# Side-chain swaps in a minibinder against a Methylacidiphilum peroxiredoxin

Target, a thioredoxin-dependent peroxiredoxin from Methylacidiphilum, or one domain of it: MKKNKRIGLEVGSPIPDVWAFDPEGNPMSVRELCSKGLVLLYFFPKANTPGCTIQACNLRDHLADLQKANVQVIGISRDKPSVQKKFIQNNRLNFMLLCDPSGEVCKEFAIPRFFGMPKRLSFLIKDGKVLWRDCHPNIWNTAAEVLEAIKASNFWPKD

Starting minibinder, 73 residues: GLLMTSDDAMEIYYYFKAKAMRVKAAAEQGDKEAQALYKMYSKLAKIFKKLHQFLAKEDRKYAKKHGLPPPKQ

Predicted structure:
Amino acid sequence: MKKNKRIGLEVGSPIPDVWAFDPEGNPMSVRELCSKGLVLLYFFPKANTPGCTIQACNLRDHLADLQKANVQVIGISRDKPSVQKKFIQNNRLNFMLLCDPSGEVCKEFAIPRFFGMPKRLSFLIKDGKVLWRDCHPNIWNTAAEVLEAIKASNFWPKD
Amino acid sequence: GLLMTSDDAMEIYYYFKAKAMRVKAAAEQGDKEAQALYKMYSKLAKIFKKLHQFLAKEDRKYAKKHGLPPPKQ
């Protein structure tokens, strides 16, 4: 119920043609990254803060389970590449993090912002379309919430 | 006057870089409007990248002169 609140890009929407940057500063097409398979794209307010660290570490610690479900994990914030690179290094993160310093990705995904920082919001994307969104992800339990959503939607891999 | 921080310049750089990337494929396929936009956005991105680098250097000089920790980059 609360997972289907009307904030952010709507379920069924195609992924917009928008660009982010990896931690080395290379441009990355969000549409291309989300075009095939099952992708968790999660927005977080700010790298190296306690809540965002807890959430990233939860996803790190459960990445094997997400990969068994064929989920690629991508996190995104407005932090610049050098800050995101340190966030990865400091926490030994093992999944992709993207940078949206100008806020263009946040804008195209209709992410509410407070003091310029994006609201914590997660999208499960299948083959370039929003399948599910979570407007209130539990930072302690984000991986389990995503796995439950996949199970409920019958997208669990058959093999 | 116009006040701009190193972070403001970085944000503007990424804005124009992202805009350039969005039109790059059409420009490569011969779309004349996309070619003009790509050239303009790329030029603006370079300008603000250089401005960011200059302002970041000035911030580091200020921090060193005043015994402050170096600014985060």

The site on the target includes a hydrophobic patch formed by Trp19, Phe21, Pro27, Pro81 and Pro101, along with the polar Ser82 and Ser102. Its charged residues include the acidic Asp17, Glu104 and Glu108 and the basic Arg78 and Lys80. The binder lays its first helix across this surface and also reaches it with its C-terminal loop.

All structures and changes in binding here come from computation, not measurement. Each candidate is made from the best design so far and compared with it.

## The first helix and the chain end

The first candidate is Tyr14→Met. In the starting design, this first-helix tyrosine rests against the target's Phe21, Pro81 and Pro101. The variant is a poorer predicted binder, and its placement on the target is uncertain. Methionine is hydrophobic, but a flexible chain probably cannot replace a broad ring against an aromatic residue and prolines.

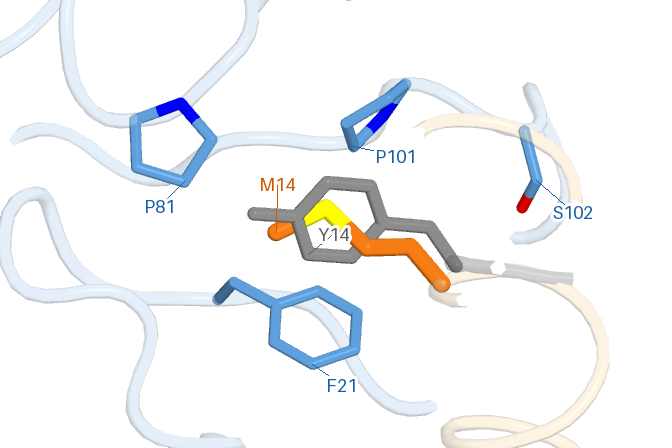
Tyr14→Met, with the old side chain in gray, the new one in orange and the target's Phe21, Pro81, Pro101 and Ser102 in blue. These views use one predicted model apiece and draw its polar contacts as dashes; the description keeps to bonds found in a majority of the models.

Arg22→Tyr/Gln73→His alters both the helix and the chain end. Binder Arg22 lies against target Asp17, hydrogen-bonds to its backbone and forms a salt bridge with target Glu108, while the backbone of binder Gln73 hydrogen-bonds to target Ser82. The pair underperforms in silico and yields no reliable complex. Losing a positive charge beside acidic residues is a plausible cause, though either swap could be responsible.

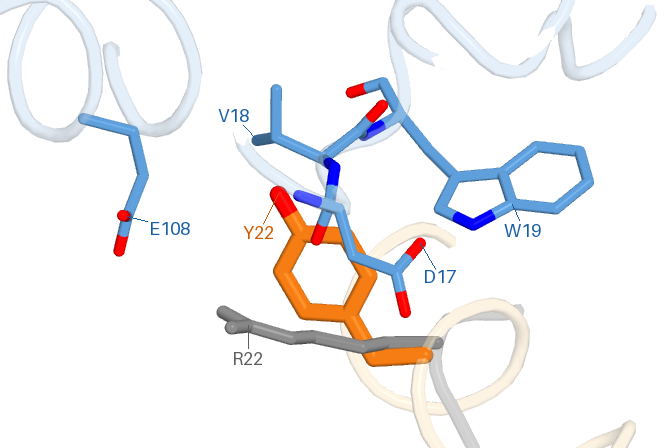
Arg22→Tyr, overlaid on the earlier design's pose, with target Asp17, Val18, Trp19 and Glu108.

Glu11→Ile replaces a first-helix residue that forms a salt bridge with target Arg78 and touches target Ser102. This candidate is predicted to bind far better and becomes the best design so far. Ile11 gives up the salt bridge but keeps the Ser102 contact, and binder Met10 now meets target Lys80. Partly burying a carboxylate may have cost more than the salt bridge repaid, whereas isoleucine sheds water easily.

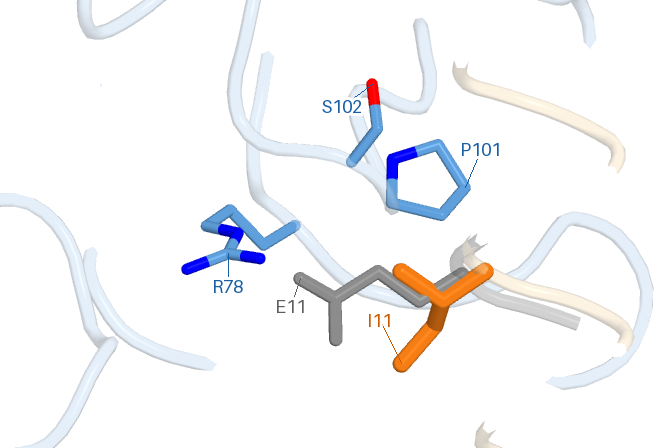
Glu11→Ile beside target Arg78, Pro101 and Ser102.

Ile11→Arg/Tyr15→Phe changes that isoleucine, which sits against target Ser102, and the tyrosine one turn along, which touches target Ser102 and Glu104. The candidate comes out far behind in the prediction, with no dependable pose. Arginine would bring a positive charge near target Arg78, which may repel it, but the loss of the tyrosine hydroxyl could also matter.

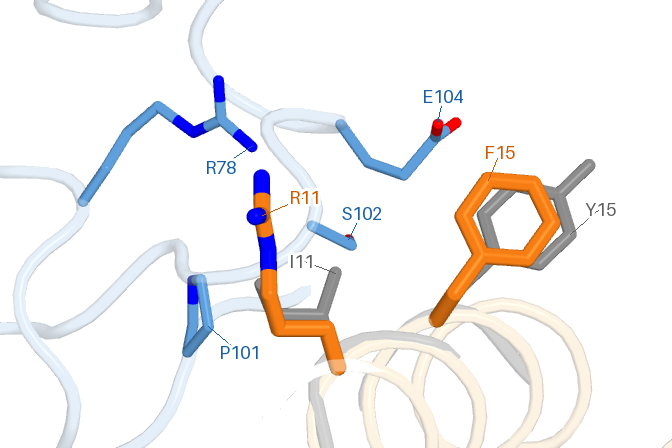
Ile11→Arg/Tyr15→Phe, overlaid on the earlier pose, with target Arg78, Pro101, Ser102 and Glu104.

## The second helix and the margins of the site

Leu37→Ala trims a residue in the binder's second helix that has no lasting contact with the target. Predicted binding is about the same, so the leucine stays. Alanine makes no steady contact either, suggesting that the interface depends little on bulk here.

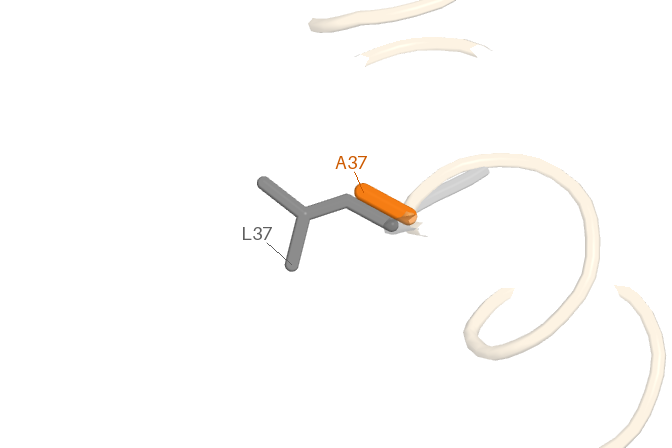
Leu37→Ala, with no target residue near enough to draw.

Met21→Tyr puts a ring where the first-helix methionine leans on target Trp19 and Pro27. The candidate comes out level in the prediction and is not carried forward. Tyr21 keeps both contacts and hydrogen-bonds through its backbone to Trp19, while binder Lys17 gains a hydrogen bond to the backbone of target Gly25. These added bonds bring no evident benefit, perhaps because they only replace bonds to water.

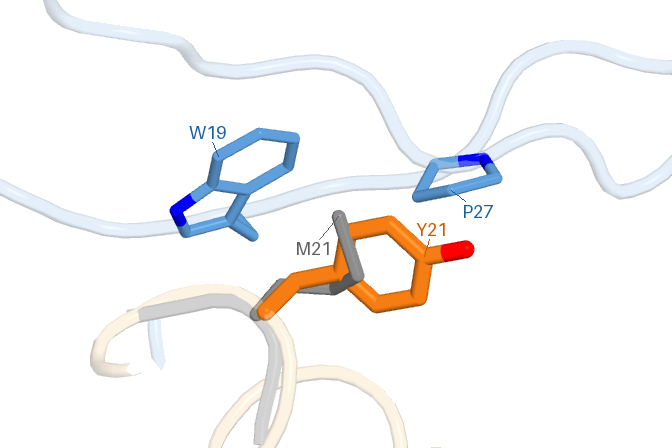
Met21→Tyr next to target Trp19 and Pro27.

In the binder's C-terminal loop, Lys72→Asp reverses the charge of a residue with no steady partner on the target. It outperforms the best design so far in silico and is kept alongside Ile11. The backbone of Asp72 now hydrogen-bonds to target Lys80. With target Lys86 also nearby, a negative side chain probably lets the loop approach a surface that repels lysine.

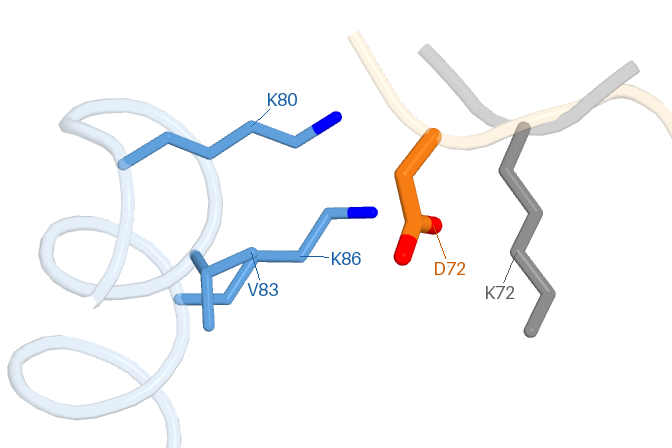
Lys72→Asp near target Lys80, Val83 and Lys86.

## The acidic edge and the aromatic patch

Arg22→Ile shortens and neutralizes the binder side chain that, in the current model, rests against target Asp17. The variant is a far poorer predicted binder and cannot be placed with confidence. A short, branched hydrocarbon probably lacks both the reach and the charge for this acidic edge.

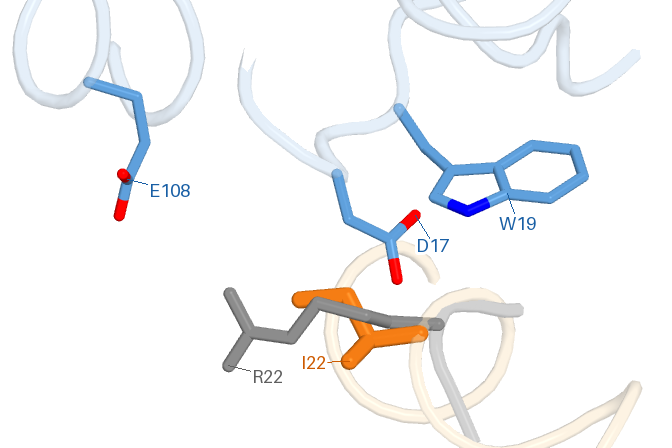
Arg22→Ile, overlaid on the earlier pose, with target Asp17, Trp19 and Glu108.

Arg22→Met offers a longer, unbranched side chain for the same contact with target Asp17. It underperforms by a wide margin in silico, again without a trustworthy pose. Flexibility and hydrocarbon contact appear insufficient, which points to a role for arginine's charged tip.

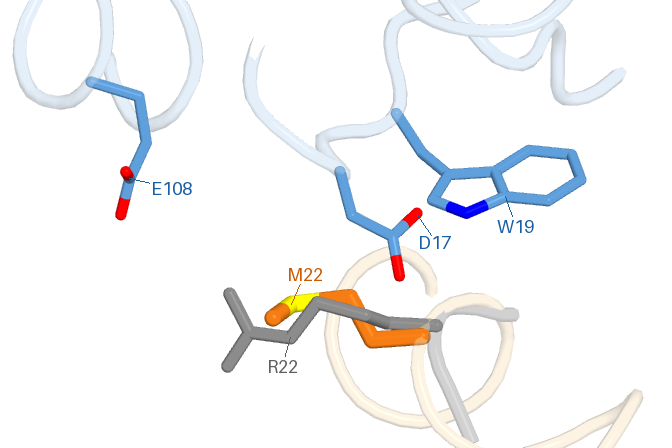
Arg22→Met, superimposed on the earlier pose, beside target Asp17, Trp19 and Glu108.

Tyr14→Val/Lys17→Phe removes one ring from the first helix and adds another. Binder Tyr14 covers target Phe21, Pro81 and Pro101, and binder Lys17 also touches Phe21. The candidate is predicted to bind far worse, and its contacts are unresolved. Losing the tyrosine is a likely contributor, given the earlier methionine result, but the phenylalanine's effect cannot be separated.

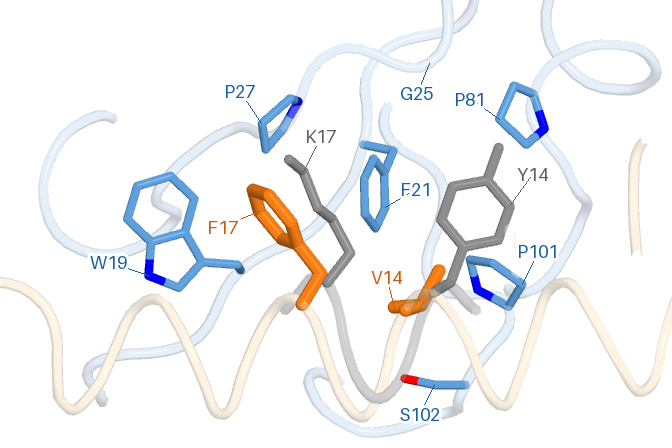
Tyr14→Val/Lys17→Phe among target Trp19, Phe21, Gly25, Pro27, Pro81, Pro101 and Ser102.

Lys19→Thr/Arg22→Glu replaces two basic residues of the first helix. At this stage binder Lys19 forms a salt bridge with target Glu104, and binder Arg22 contacts target Asp17. The pair falls far behind in the prediction, and no clear binding arrangement emerges. Removing both positive charges and adding a negative one probably sets the helix against the target's carboxylates.

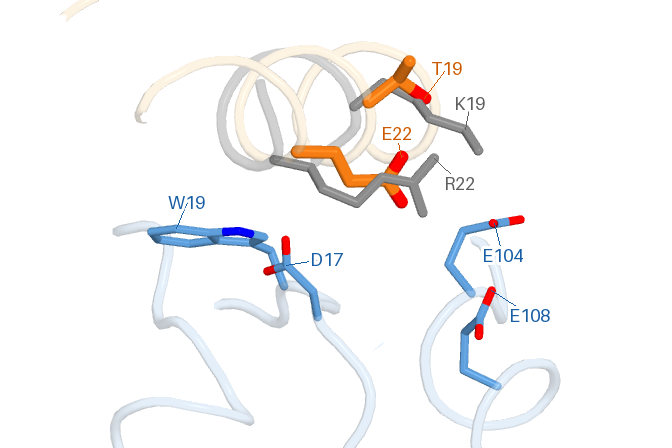
Lys19→Thr/Arg22→Glu, overlaid on the earlier pose, with target Asp17, Trp19, Glu104 and Glu108.

## The second helix and the C-terminal loop

Gln53→Val changes a second-helix residue that does not consistently touch the target. The variant performs about equally in silico and is set aside. Valine finds no regular partner on the target either, which likely explains the indifference.

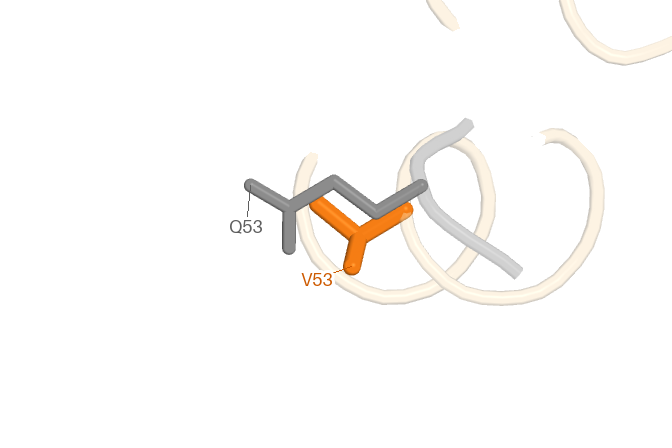
Gln53→Val, with no target residue within drawing distance.

Asp72→His alters the binder loop residue whose backbone hydrogen-bonds to target Lys80. This is a much poorer predicted binder, with no well-defined pose. Histidine could in principle make the same backbone bond, so the loss probably traces to the side chain's charge or shape.

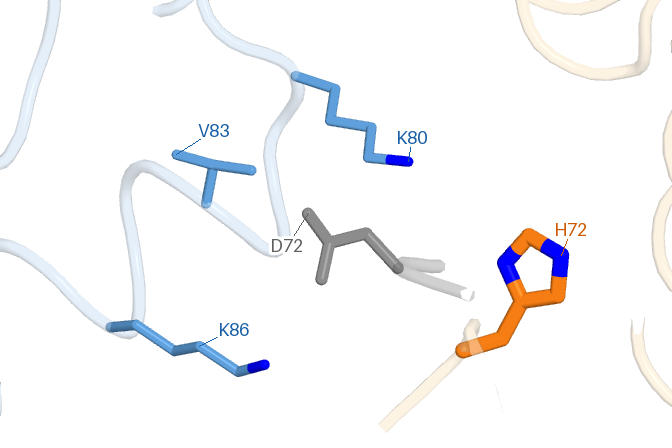
Asp72→His, overlaid on the earlier pose, with target Lys80, Val83 and Lys86.

Asp72→Tyr places a larger ring at the same contact with target Lys80. It too is predicted to bind far worse, and its position on the target is unsettled. Taken together, the lysine, histidine and tyrosine results suggest that a small acidic residue suits this basic stretch of the target, so Asp72 stays.

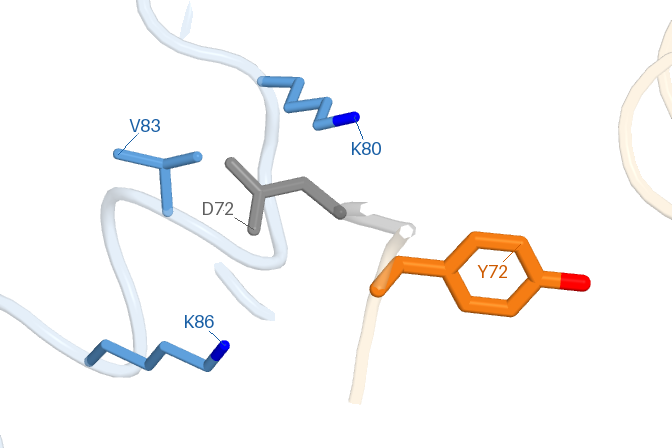
Asp72→Tyr, superimposed on the earlier pose, near target Lys80, Val83 and Lys86.

## The contact face of the first helix

In Ile11→His/Lys17→Asp, the outgoing isoleucine now touches target Pro101 as well as Ser102, and the lysine lies along target Phe21. The candidate underperforms heavily in silico and gives no credible complex. Both swaps put polar groups against largely nonpolar surface, so either may be costly.

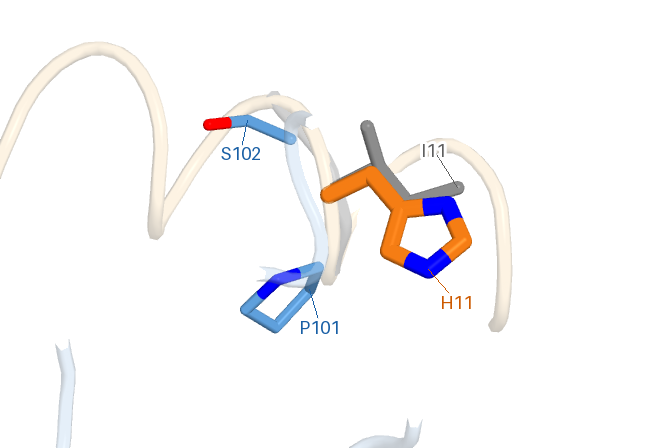
Ile11→His, overlaid on the earlier pose, with target Pro101 and Ser102.

Lys17→Leu/Ala18→Gly changes neighboring binder residues that both contact target Phe21. The pair comes out ahead in the prediction, and both swaps join Ile11 and Asp72 in the best design so far. Leu17 holds the Phe21 contact, Gly18 only grazes target Trp19 and Phe21, and binder Met10 gains a contact with target Pro101. Leucine plausibly suits an aromatic ring better than lysine does, and glycine may let the helix sit closer, but neither swap is tested alone.

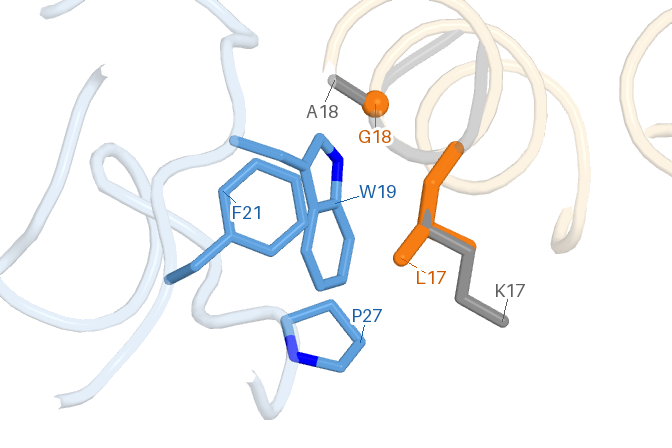
Lys17→Leu/Ala18→Gly beside target Trp19, Phe21 and Pro27.

Arg22→Lys keeps the positive charge on a different end group. In the current model, binder Arg22 rests on target Asp17, hydrogen-bonds to its backbone and forms salt bridges with both it and target Glu108. The lysine variant is predicted to bind much worse. Lys22 still touches Asp17, but the hydrogen bond and salt bridges are gone. Charge alone seems inadequate, probably because arginine's longer reach and broad guanidinium group let it engage several acceptors at once.

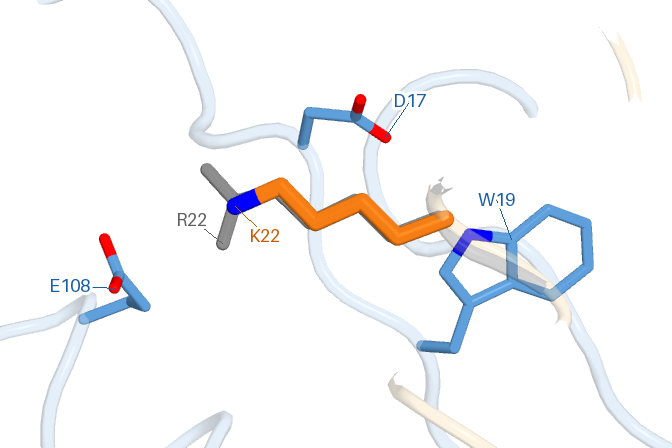
Arg22→Lys with target Asp17, Trp19 and Glu108.

Leu17→Tyr/Met21→Ile reshapes the binder's hydrophobic face, where the leucine meets target Phe21 and the methionine meets target Trp19 and Pro27. The candidate lands far behind in the prediction, with no reliable pose to inspect. Tyrosine may crowd the interface, or the β-branched isoleucine may fit poorly where both methionine and tyrosine are tolerated.

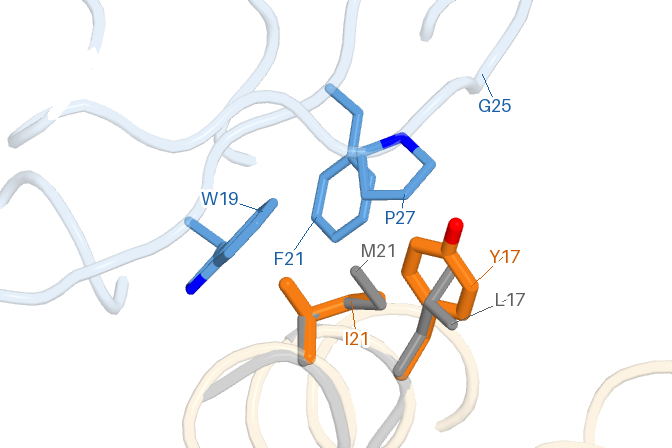
Leu17→Tyr/Met21→Ile, overlaid on the earlier pose, with target Trp19, Phe21, Gly25 and Pro27.

## The tip of the loop

Gln73→Met swaps the binder's terminal residue, which by now only brushes target Lys80 and Ser82. Predicted binding is essentially unchanged, and the glutamine stays. Methionine makes the same faint contacts, probably too faint for its chemistry to matter.

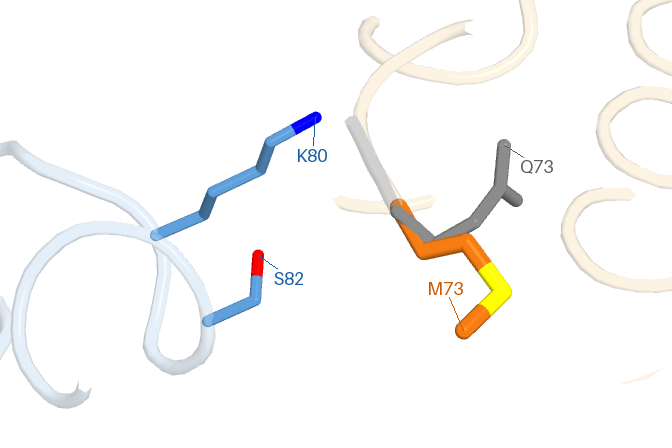
Gln73→Met near target Lys80 and Ser82.

## The interface as a whole

The best design overall carries Glu11→Ile/Lys17→Leu/Ala18→Gly/Lys72→Asp. It is a far better predicted binder than the start, and its interface is modelled with confidence.

Its sequence: GLLMTSDDAMIIYYYFLGKAMRVKAAAEQGDKEAQALYKMYSKLAKIFKKLHQFLAKEDRKYAKKHGLPPPDQ

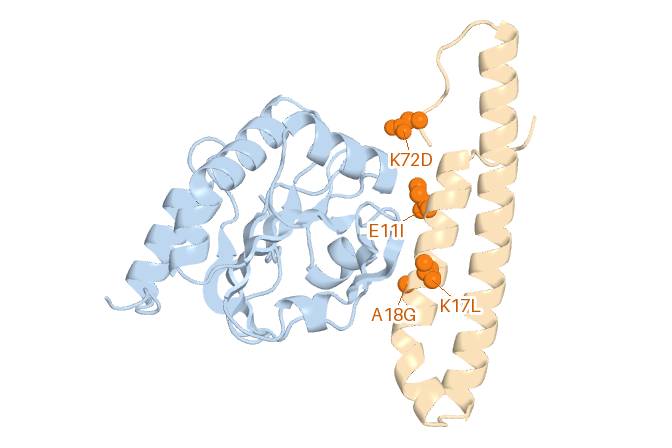
The whole final complex, with the target in pale blue, the binder in pale orange and the side chains that differ from the start as orange spheres.

The predictions favor a helix with a largely nonpolar center. Binder Tyr14 spreads its ring over target Phe21, Pro81 and Pro101, binder Ile11 meets target Pro101 and Ser102, and binder Met10 and Tyr15 add flanking contacts. Binder Leu17 and Gly18 are favored as a pair beside target Phe21, while position 21 accepts methionine or tyrosine against target Trp19 and Pro27.

Around that center, the predictions favor complementary charges. On the acidic side, binder Arg22 bridges target Asp17 and Glu108, and binder Lys19 pairs with target Glu104. On the basic side, binder Asp7, which is never varied, pairs with target Lys80, and binder Asp72 forms a salt bridge with target Lys86 in the final model.

The computed results argue against replacing the binder's Arg22, even with lysine, and against removing the ring at position 14. They also disfavor charged or polar residues at position 11, and lysine or a ring at position 72. The single swaps tried at binder positions 37, 53 and 73 leave predicted binding about where it is.